# Designing an antibody Fv against a bacterial DUF1905 protein

The starting design is an antibody Fv whose loops lie across the strands of a bacterial DUF1905 domain-containing protein. The structures and effects on binding described here are plausible estimates from computation, and none has been measured.

Target: MKLIEWEVSEDSYQEQIIIPKEIRDLAGEEGISTEVKQKTAVEILNLNTGESYSGRLAITGTNQLYLPVEIQKMLKGSGQIRIRLL

Starting design: VH: EVQLQQSGTVLARPGTSVKMSCKASGYTYTYSTIHWVKQRPGQGLEWIGSIYLLNGITNYKQKFKGKAKLTAVTSASTAYMEVNSLTNEDSAVYYCTRQELVRASWYWGQGTLVTVSA VL: DIQMTQTTSSLSASLGDRVTIGCRASQDIKEYLNWYQQKPDGAVRLLIYYASNLHSGVPSRFSGSGSGTHFSLTISNLEQEDIGTYFCHQSLITLSTFGSGTKLEIK

Folding the sequences together gives this model.
Amino acid sequence: MKLIEWEVSEDSYQEQIIIPKEIRDLAGEEGISTEVKQKTAVEILNLNTGESYSGRLAITGTNQLYLPVEIQKMLKGSGQIRIRLL
Amino acid sequence: EVQLQQSGTVLARPGTSVKMSCKASGYTYTYSTIHWVKQRPGQGLEWIGSIYLLNGITNYKQKFKGKAKLTAVTSASTAYMEVNSLTNEDSAVYYCTRQELVRASWYWGQGTLVTVSA
Amino acid sequence: DIQMTQTTSSLSASLGDRVTIGCRASQDIKEYLNWYQQKPDGAVRLLIYYASNLHSGVPSRFSGSGSGTHFSLTISNLEQEDIGTYFCHQSLITLSTFGSGTKLEIK
């Protein structure tokens, strides 16, 4: 089974996270849509605490995942996350 | 394929510093973290710290804060670790490892042997 | 910190045997568990990631199972090349921790 995931480490998270081109390309190869206006199933892991979120997040017109407020709260005080496309 | 090439064996005297490198060759992803692991002779693996290649953000195991310093040159896909104030307890093989951006695979460098002797 | 426990420090088996190596986490790590093989020369390679996924190029006689706090690595049809030390590794959090290792010898 292939897992499609990447890490993000930031001092401060905004409302959106870039989906790298390499990840969008590989997701397409595995039949996972990352097109604009789609909702994509994700798992987001806070690498400092082990807390996670699973759900469907919107993809914006700039190839970014939209982060709802509850996810932003989960990331508070954390600089590192891992995002998995499901 | 990503390969991790580490710098060569170091023979060092107590009280000095050593700086070693871990270069990712081939296609490189800046959205990943390089981890450093210590193994003393006949011992297990001990995590030292990590560095995120895109922006240089680091994390350290508490005992290594101030002892090890992690840096990176993102354009060269190279991470560095400097270990200061060397003692015999620092004699070890030091590995770098990284998670591949895709498939969650982990690749290991070949290790850098550091021998500290008076 | 998340402690990883491998209670068996060494294991002796014969060619062709099936062996199982256990690993326990001090707290729930879901499936964020990797298995590595360290050859006698020190080379480390990934065998299993995310508890049960076989890494590319690893023989299918290796398998991993478990979730939460209890995990196992199974090696079927042991071969001479399987000599080495096997480590589990939690990757749930960046502060990584490893099991103490299980040394496999072929008698």

Numbering runs sequentially along each chain, not by an antibody scheme. The heavy chain covers the target strand around Glu5 to Ser9 and the helix carrying Glu22, Ile23 and Leu26. The light chain meets target Leu3, the stretch from Glu43 to Ser52, and the strand bearing Gln80, Arg82 and Arg84. Each design is built on the running best and compared with it.

## Light-chain Y50F

Light-chain Tyr50, in CDR-L2, packs against target Leu3 and Arg84 and hydrogen-bonds to the latter. What happens without its hydroxyl?

Result: The substitution is predicted to be harmless but is not kept. Phenylalanine retains both packing contacts, suggesting that the hydrogen bond adds little in this design.

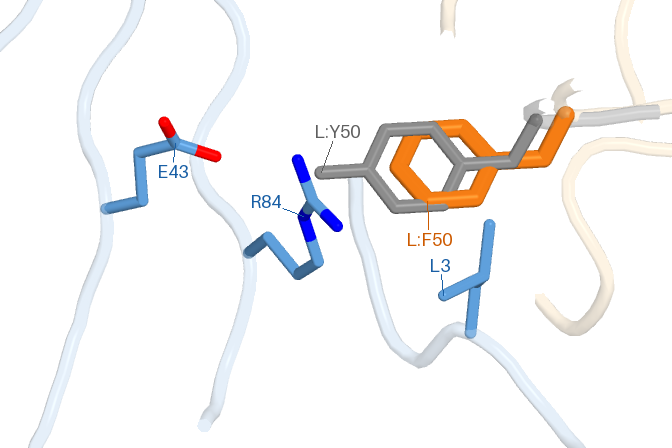
Light-chain Y50F near target Leu3, Glu43 and Arg84, with the old side chain gray, the new one orange and target residues blue. The close-ups each come from a single predicted structure, whose polar contacts are dashed; the text follows the consensus of the predictions, so the two can differ.

## Heavy-chain R103P

Heavy-chain Arg103, in CDR-H3, makes a backbone-to-backbone hydrogen bond with target Leu3. How does proline fare here?

Result: It is predicted to be very harmful and is dropped. No reliable pose emerges. Proline lacks an amide hydrogen and restricts the backbone, so it may disturb the loop's shape.

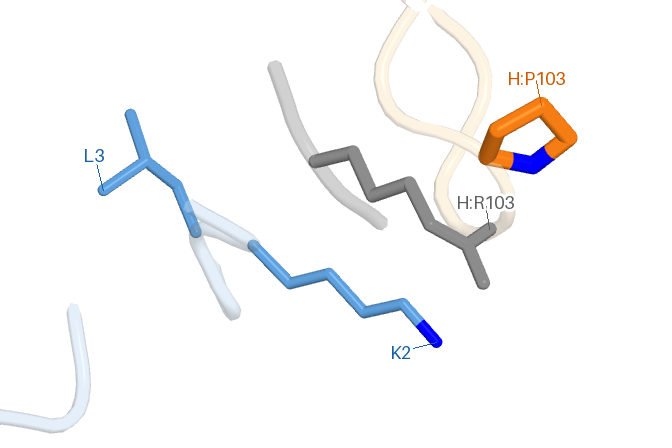
Heavy-chain R103P, overlaid on the earlier pose, near target Lys2 and Leu3.

## Heavy-chain R103K

What if the same arginine, with its backbone bond to target Leu3, becomes lysine?

Result: Expected affinity is about unchanged, and arginine stays. Lysine keeps the bond and also rests against target Lys2. Its similar charge and flexibility probably make it an easy replacement.

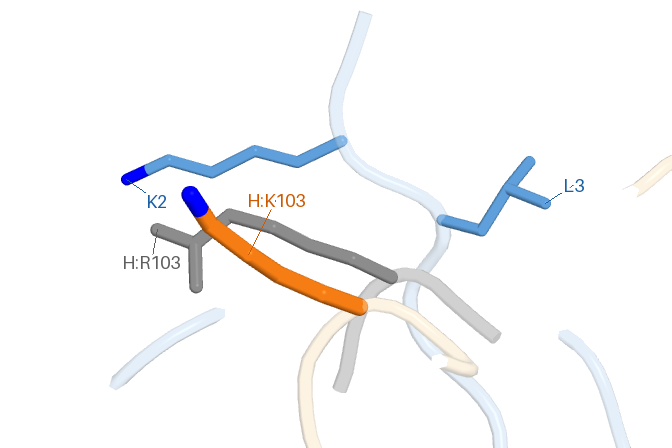
Heavy-chain R103K near target Lys2 and Leu3.

## Light-chain L92D

Light-chain Leu92, in CDR-L3, lies against target Leu45 and Gly50. What does aspartate do in its place?

Result: The substitution is expected to reduce affinity sharply and is discarded. The complex cannot be modelled with confidence, perhaps because a charged group would give up water to face a nonpolar patch.

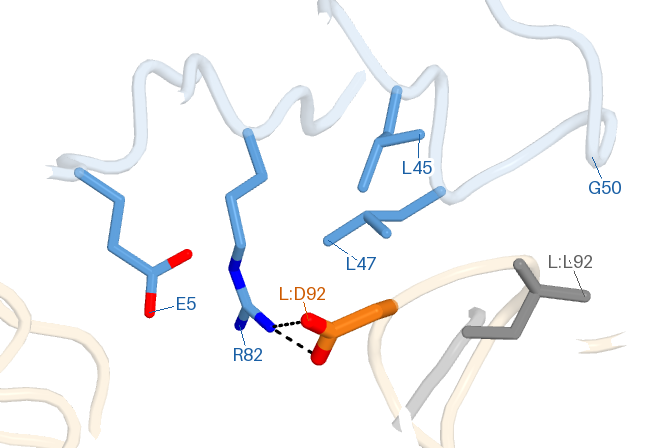
Light-chain L92D with target Glu5, Leu45, Leu47, Gly50 and Arg82.

## Heavy-chain Y29F + Y52R and light-chain Y49D

Heavy-chain Tyr29 touches target Glu22. Heavy-chain Tyr52 covers target Glu7, Val8 and Ser9, bonding to the Glu7 backbone, while light-chain framework residue Tyr49 touches target Leu3. What follows from replacing all three?

Result: The combination is predicted to be very harmful and is not kept. Its pose is uncertain. Trading two packing rings for charges could explain this, but no single substitution can be blamed.

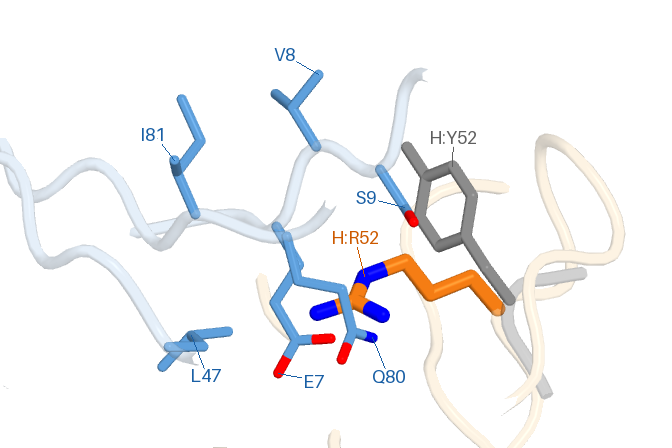
Heavy-chain Y52R, overlaid on the earlier pose, with target Glu7, Val8, Ser9, Leu47, Gln80 and Ile81.

## Heavy-chain Y29W

Heavy-chain Tyr29, in CDR-H1, rests on target Glu22. How does a larger ring compare?

Result: Tryptophan is predicted to be harmless, and the running best stands. It additionally reaches target Pro20 and Ile23, while heavy-chain Leu101 gains target Leu26. There seems to be room here, but the extra contacts bring no clear benefit.

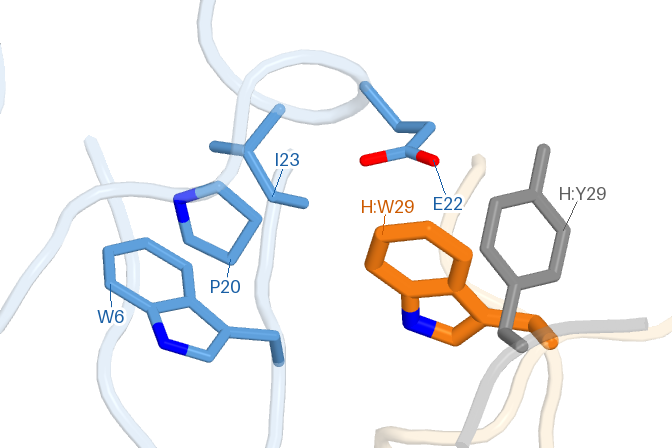
Heavy-chain Y29W with target Trp6, Pro20, Glu22 and Ile23.

## Heavy-chain I57T + R103L and light-chain T94G

Heavy-chain Ile57 packs against target Ser9 and Glu10, and heavy-chain Arg103 bonds to the target Leu3 backbone. Light-chain Thr94 hydrogen-bonds to target Gln80 and the Leu47 backbone. What is their combined replacement worth?

Result: A large drop in affinity is expected, so the design is set aside. There is no dependable pose to interpret. Glycine might loosen CDR-L3, though either other substitution could be responsible.

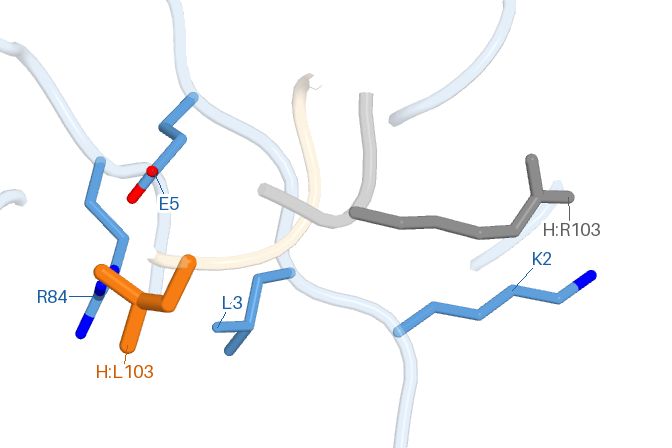
Heavy-chain R103L, overlaid on the earlier pose, with target Lys2, Leu3, Glu5 and Arg84.

## Heavy-chain L101E + R103Y and light-chain Y49S

Heavy-chain Leu101 sits against target Trp6 and Ile23. Heavy-chain Arg103 and light-chain Tyr49 both meet target Leu3. How does the interface respond to these three substitutions?

Result: They are predicted to be very harmful together and are dropped. No convincing pose is found. A glutamate facing hydrophobic residues is a plausible cause, but it is not tested alone.

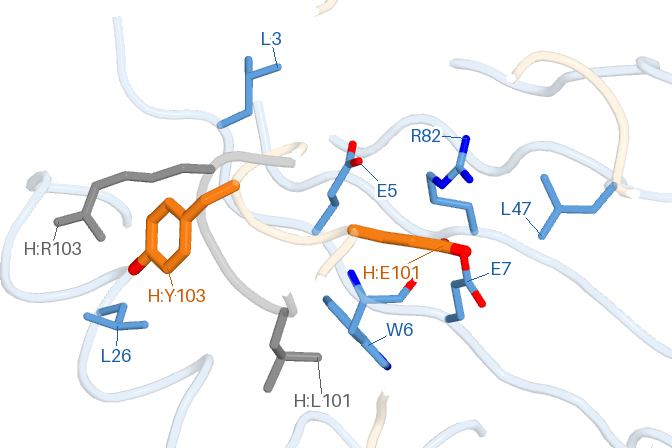
Heavy-chain L101E + R103Y, overlaid on the earlier pose, with target Leu3, Glu5, Trp6, Glu7, Leu26, Leu47 and Arg82.

## Heavy-chain T33W + Y52L + Q99E

Heavy-chain Thr33 and Tyr52 both hydrogen-bond to target Glu7, and heavy-chain Gln99 to target Arg82. What comes of changing this group?

Result: The design is expected to reduce affinity and is not kept. On the heavy chain, Trp33 bonds to and packs against target Glu7, but Leu52 has no consistent contact. Glu99 forms a salt bridge with target Arg82 while sitting near the like-charged target Glu7. Hydrogen bonds to target Ser9 and Gln80 also disappear. Repulsion and lost contacts may outweigh the salt bridge.

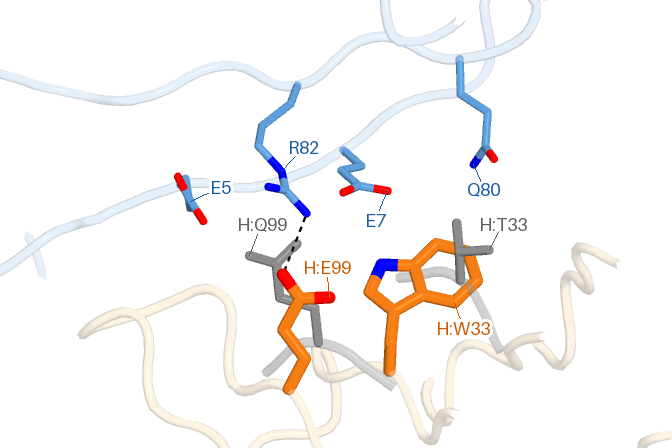
Heavy-chain Q99E + T33W with target Glu5, Glu7, Gln80 and Arg82.

## Heavy-chain I57N

Heavy-chain Ile57, in CDR-H2, lies against target Ser9 and Glu10. What does a polar side chain do here?

Result: Asparagine is predicted to be helpful, and this design becomes the running best. It hydrogen-bonds to target Ser9, probably suiting this polar surface better. Heavy-chain Tyr31 gains target Trp6 and heavy-chain Thr33 adds a backbone bond to target Glu7, while light-chain Tyr49 leaves target Leu3.

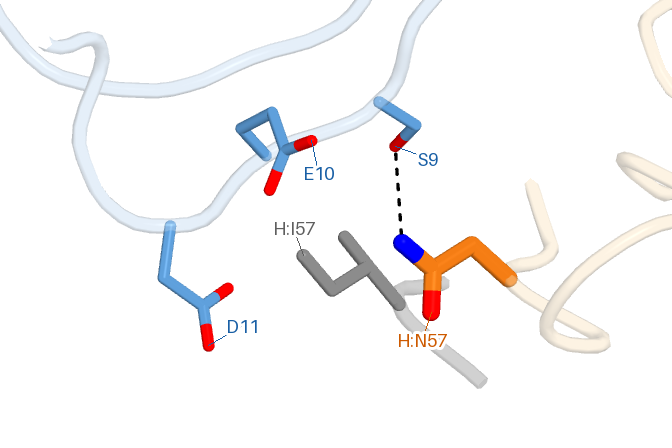
Heavy-chain I57N with target Ser9, Glu10 and Asp11.

## Heavy-chain L101P + R103K and light-chain K30H

Heavy-chain Leu101 now packs against target Glu5, Trp6 and Leu26 and bonds to the Glu5 backbone. Heavy-chain Arg103 and light-chain Lys30 bond to the backbones of target Leu3 and Gly50, respectively. What happens when all three change?

Result: The set is predicted to be harmless but is not carried forward. Heavy-chain Pro101 keeps the backbone bond and packs against target Ile23. Heavy-chain Lys103 only grazes target Leu3 and Glu30, as light-chain His30 does target Ser52. Light-chain Tyr32 gains a bond to target Glu43, and heavy-chain Thr33 loses its backbone bond. Gains and losses may roughly cancel.

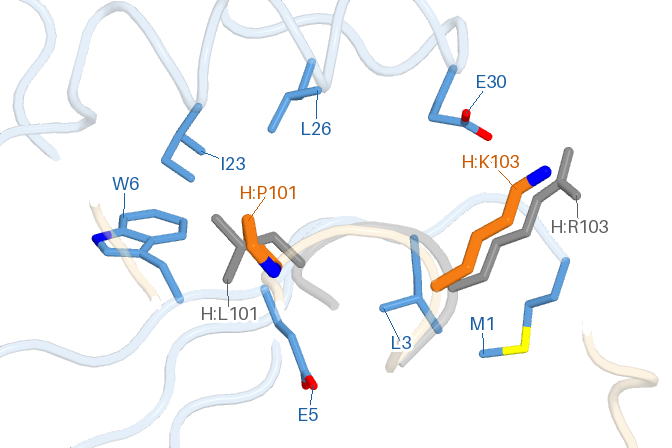
Heavy-chain L101P + R103K with target Met1, Leu3, Glu5, Trp6, Ile23, Leu26 and Glu30.

## Heavy-chain Q99H and light-chain E31D + S91H

Heavy-chain Gln99 and the backbone of light-chain Ser91 both hydrogen-bond to target Arg82. Light-chain Glu31, in CDR-L1, has no lasting target contact. How do two histidines and a shorter acid compare?

Result: Together they are expected to enhance affinity greatly, giving a new running best. Heavy-chain His99 bonds to target Glu5 and light-chain His91 to target Arg82. Light-chain Asp31 forms a salt bridge with target Arg84, despite lying near target Glu43. Heavy-chain Leu101 and Ala104 gain packing, while heavy-chain Tyr31 and Thr33 lose bonds to target Glu7. Histidine can donate or accept hydrogen bonds, which may suit this mix of charges, but the gain belongs to the set.

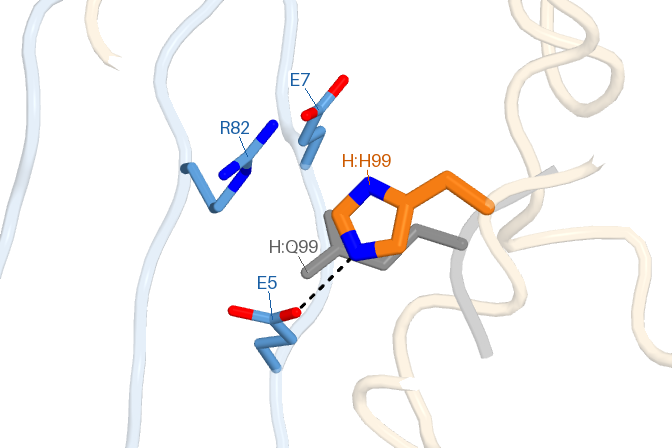
Heavy-chain Q99H with target Glu5, Glu7 and Arg82.

## Heavy-chain H99K + V102S and light-chain L92F

Heavy-chain His99 bonds to target Glu5. Heavy-chain Val102 pairs with the Glu5 backbone and touches target Leu26, and light-chain Leu92 covers target Leu45 and Gly50. What do these replacements bring?

Result: The design is predicted to be very harmful and is discarded. Heavy-chain Lys99 makes a salt bridge with target Glu5 but approaches the positive target Arg82. Heavy-chain Ser102 still touches target Leu26 but lacks the backbone bond, while light-chain Phe92 keeps leucine's contacts. Heavy-chain Thr33 gains hydrogen bonds as Leu101 in that chain loses packing. Repulsion and a less well seated CDR-H3 may both contribute.

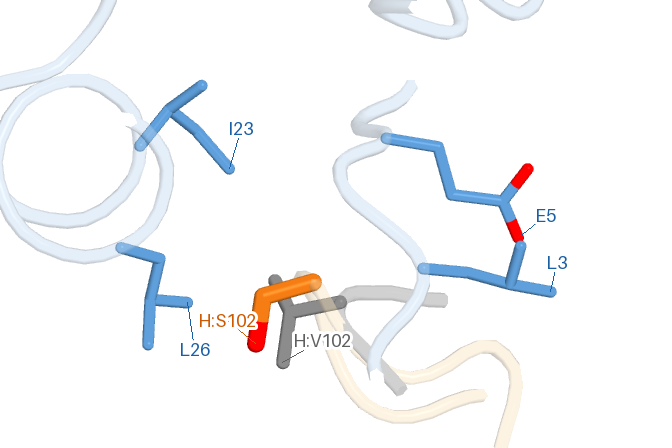
Heavy-chain V102S with target Leu3, Glu5, Ile23 and Leu26.

## Heavy-chain V102L

Heavy-chain Val102 joins the target Glu5 backbone and packs against target Leu26. What difference does one more carbon make?

Result: Leucine is expected to reduce affinity greatly, so valine stays. Leucine reaches target Ile23 as well as Leu26, but the backbone bond is lost, along with helix contacts from heavy-chain Tyr29 and Tyr31. The longer side chain may push the binder out of position.

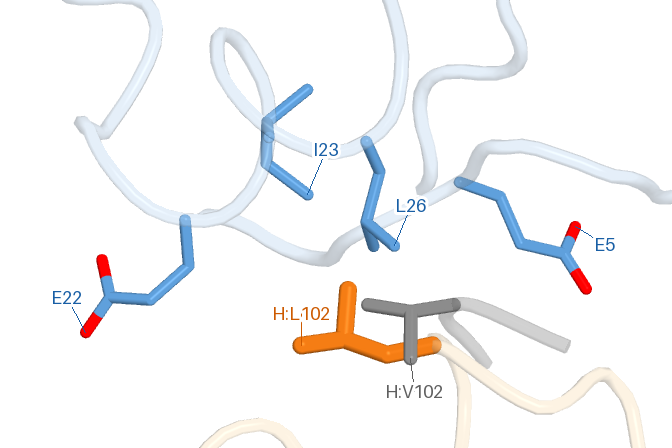
Heavy-chain V102L with target Glu5, Glu22, Ile23 and Leu26.

## Light-chain D31N

Light-chain Asp31 forms a salt bridge with target Arg84 and lies near target Glu43. What happens when its charge is removed?

Result: Asparagine is predicted to be harmful and is dropped. It makes no stable contact, and light-chain Tyr32 loses its bond to target Arg84. The attraction apparently outweighs the nearby repulsion. Since the original glutamate also lacks a stable contact, geometry probably matters alongside charge.

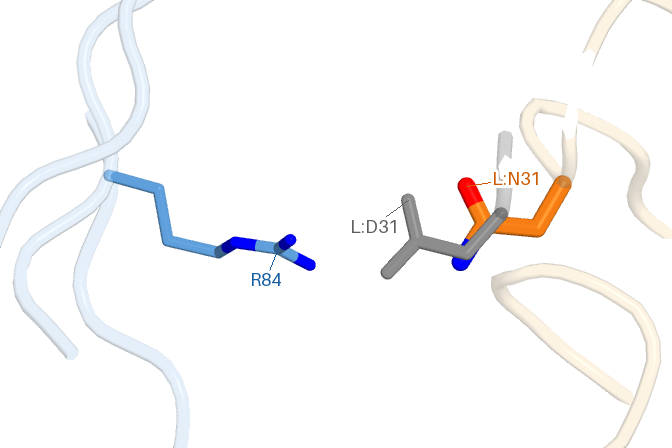
Light-chain D31N with target Arg84.

## Heavy-chain A104V

Heavy-chain Ala104, in CDR-H3, rests against target Leu3. How does a branched side chain fit?

Result: Expected affinity falls, and alanine is retained. Valine touches target Glu5 as well as Leu3, but heavy-chain Tyr31 loses target Ile23. Crowding may be responsible, though the contacts do not settle this.

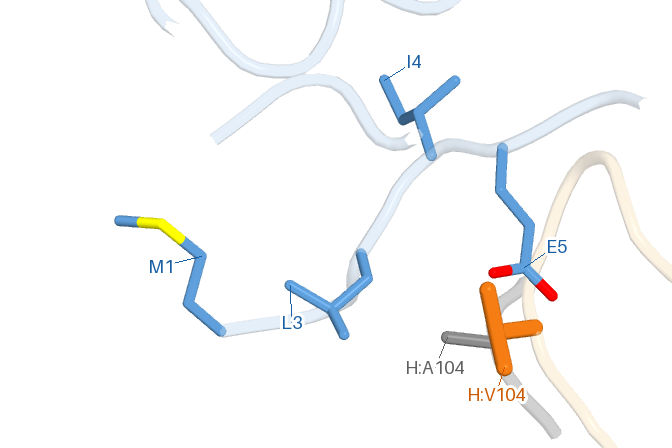
Heavy-chain A104V with target Met1, Leu3, Ile4 and Glu5.

## The final design

The best design overall carries heavy-chain I57N + Q99H and light-chain E31D + S91H. It is predicted to be a large improvement on the start, with an interface modelled at moderate confidence.

Final design: VH: EVQLQQSGTVLARPGTSVKMSCKASGYTYTYSTIHWVKQRPGQGLEWIGSIYLLNGNTNYKQKFKGKAKLTAVTSASTAYMEVNSLTNEDSAVYYCTRHELVRASWYWGQGTLVTVSA VL: DIQMTQTTSSLSASLGDRVTIGCRASQDIKDYLNWYQQKPDGAVRLLIYYASNLHSGVPSRFSGSGSGTHFSLTISNLEQEDIGTYFCHQHLITLSTFGSGTKLEIK

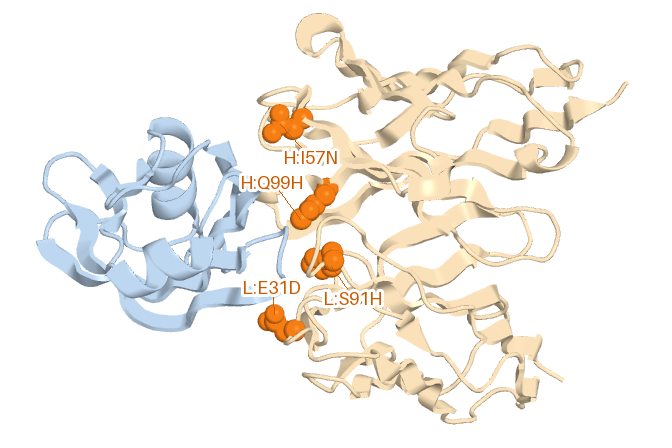
The whole final complex, with the target pale blue, the binder pale orange and side chains that differ from the start as orange spheres.

## What this target wants from a binder

The predictions favor polar partners for the target's charged strands: heavy-chain His99 at target Glu5, light-chain His91 at target Arg82, and light-chain Asp31 at target Arg84. Of these, only the aspartate is tested alone. Light-chain Tyr32 and Tyr50 add packing and hydrogen bonds to this network. Asparagine is favored over isoleucine at heavy-chain 57, although its bond to target Ser9 is absent from the final model.

Around this network, the predictions favor closely fitted packing. Heavy-chain Tyr29 and Tyr31 cover the target helix, Tyr52 lies on target Glu7, and Leu101 on target Glu5, Trp6, Glu7 and Arg82. Compact heavy-chain Val102 and Ala104 meet target Leu26 and Leu3, and light-chain Leu92 covers target Leu45. Heavy-chain Val102 and light-chain Thr94 also pair with the target backbone at Glu5 and Leu47.

The predictions argue against extra bulk at heavy-chain 102 or 104, proline at heavy-chain 103, and aspartate at light-chain 92. More tentatively, they disfavor either charge at heavy-chain 99, where acidic and basic target residues lie close together.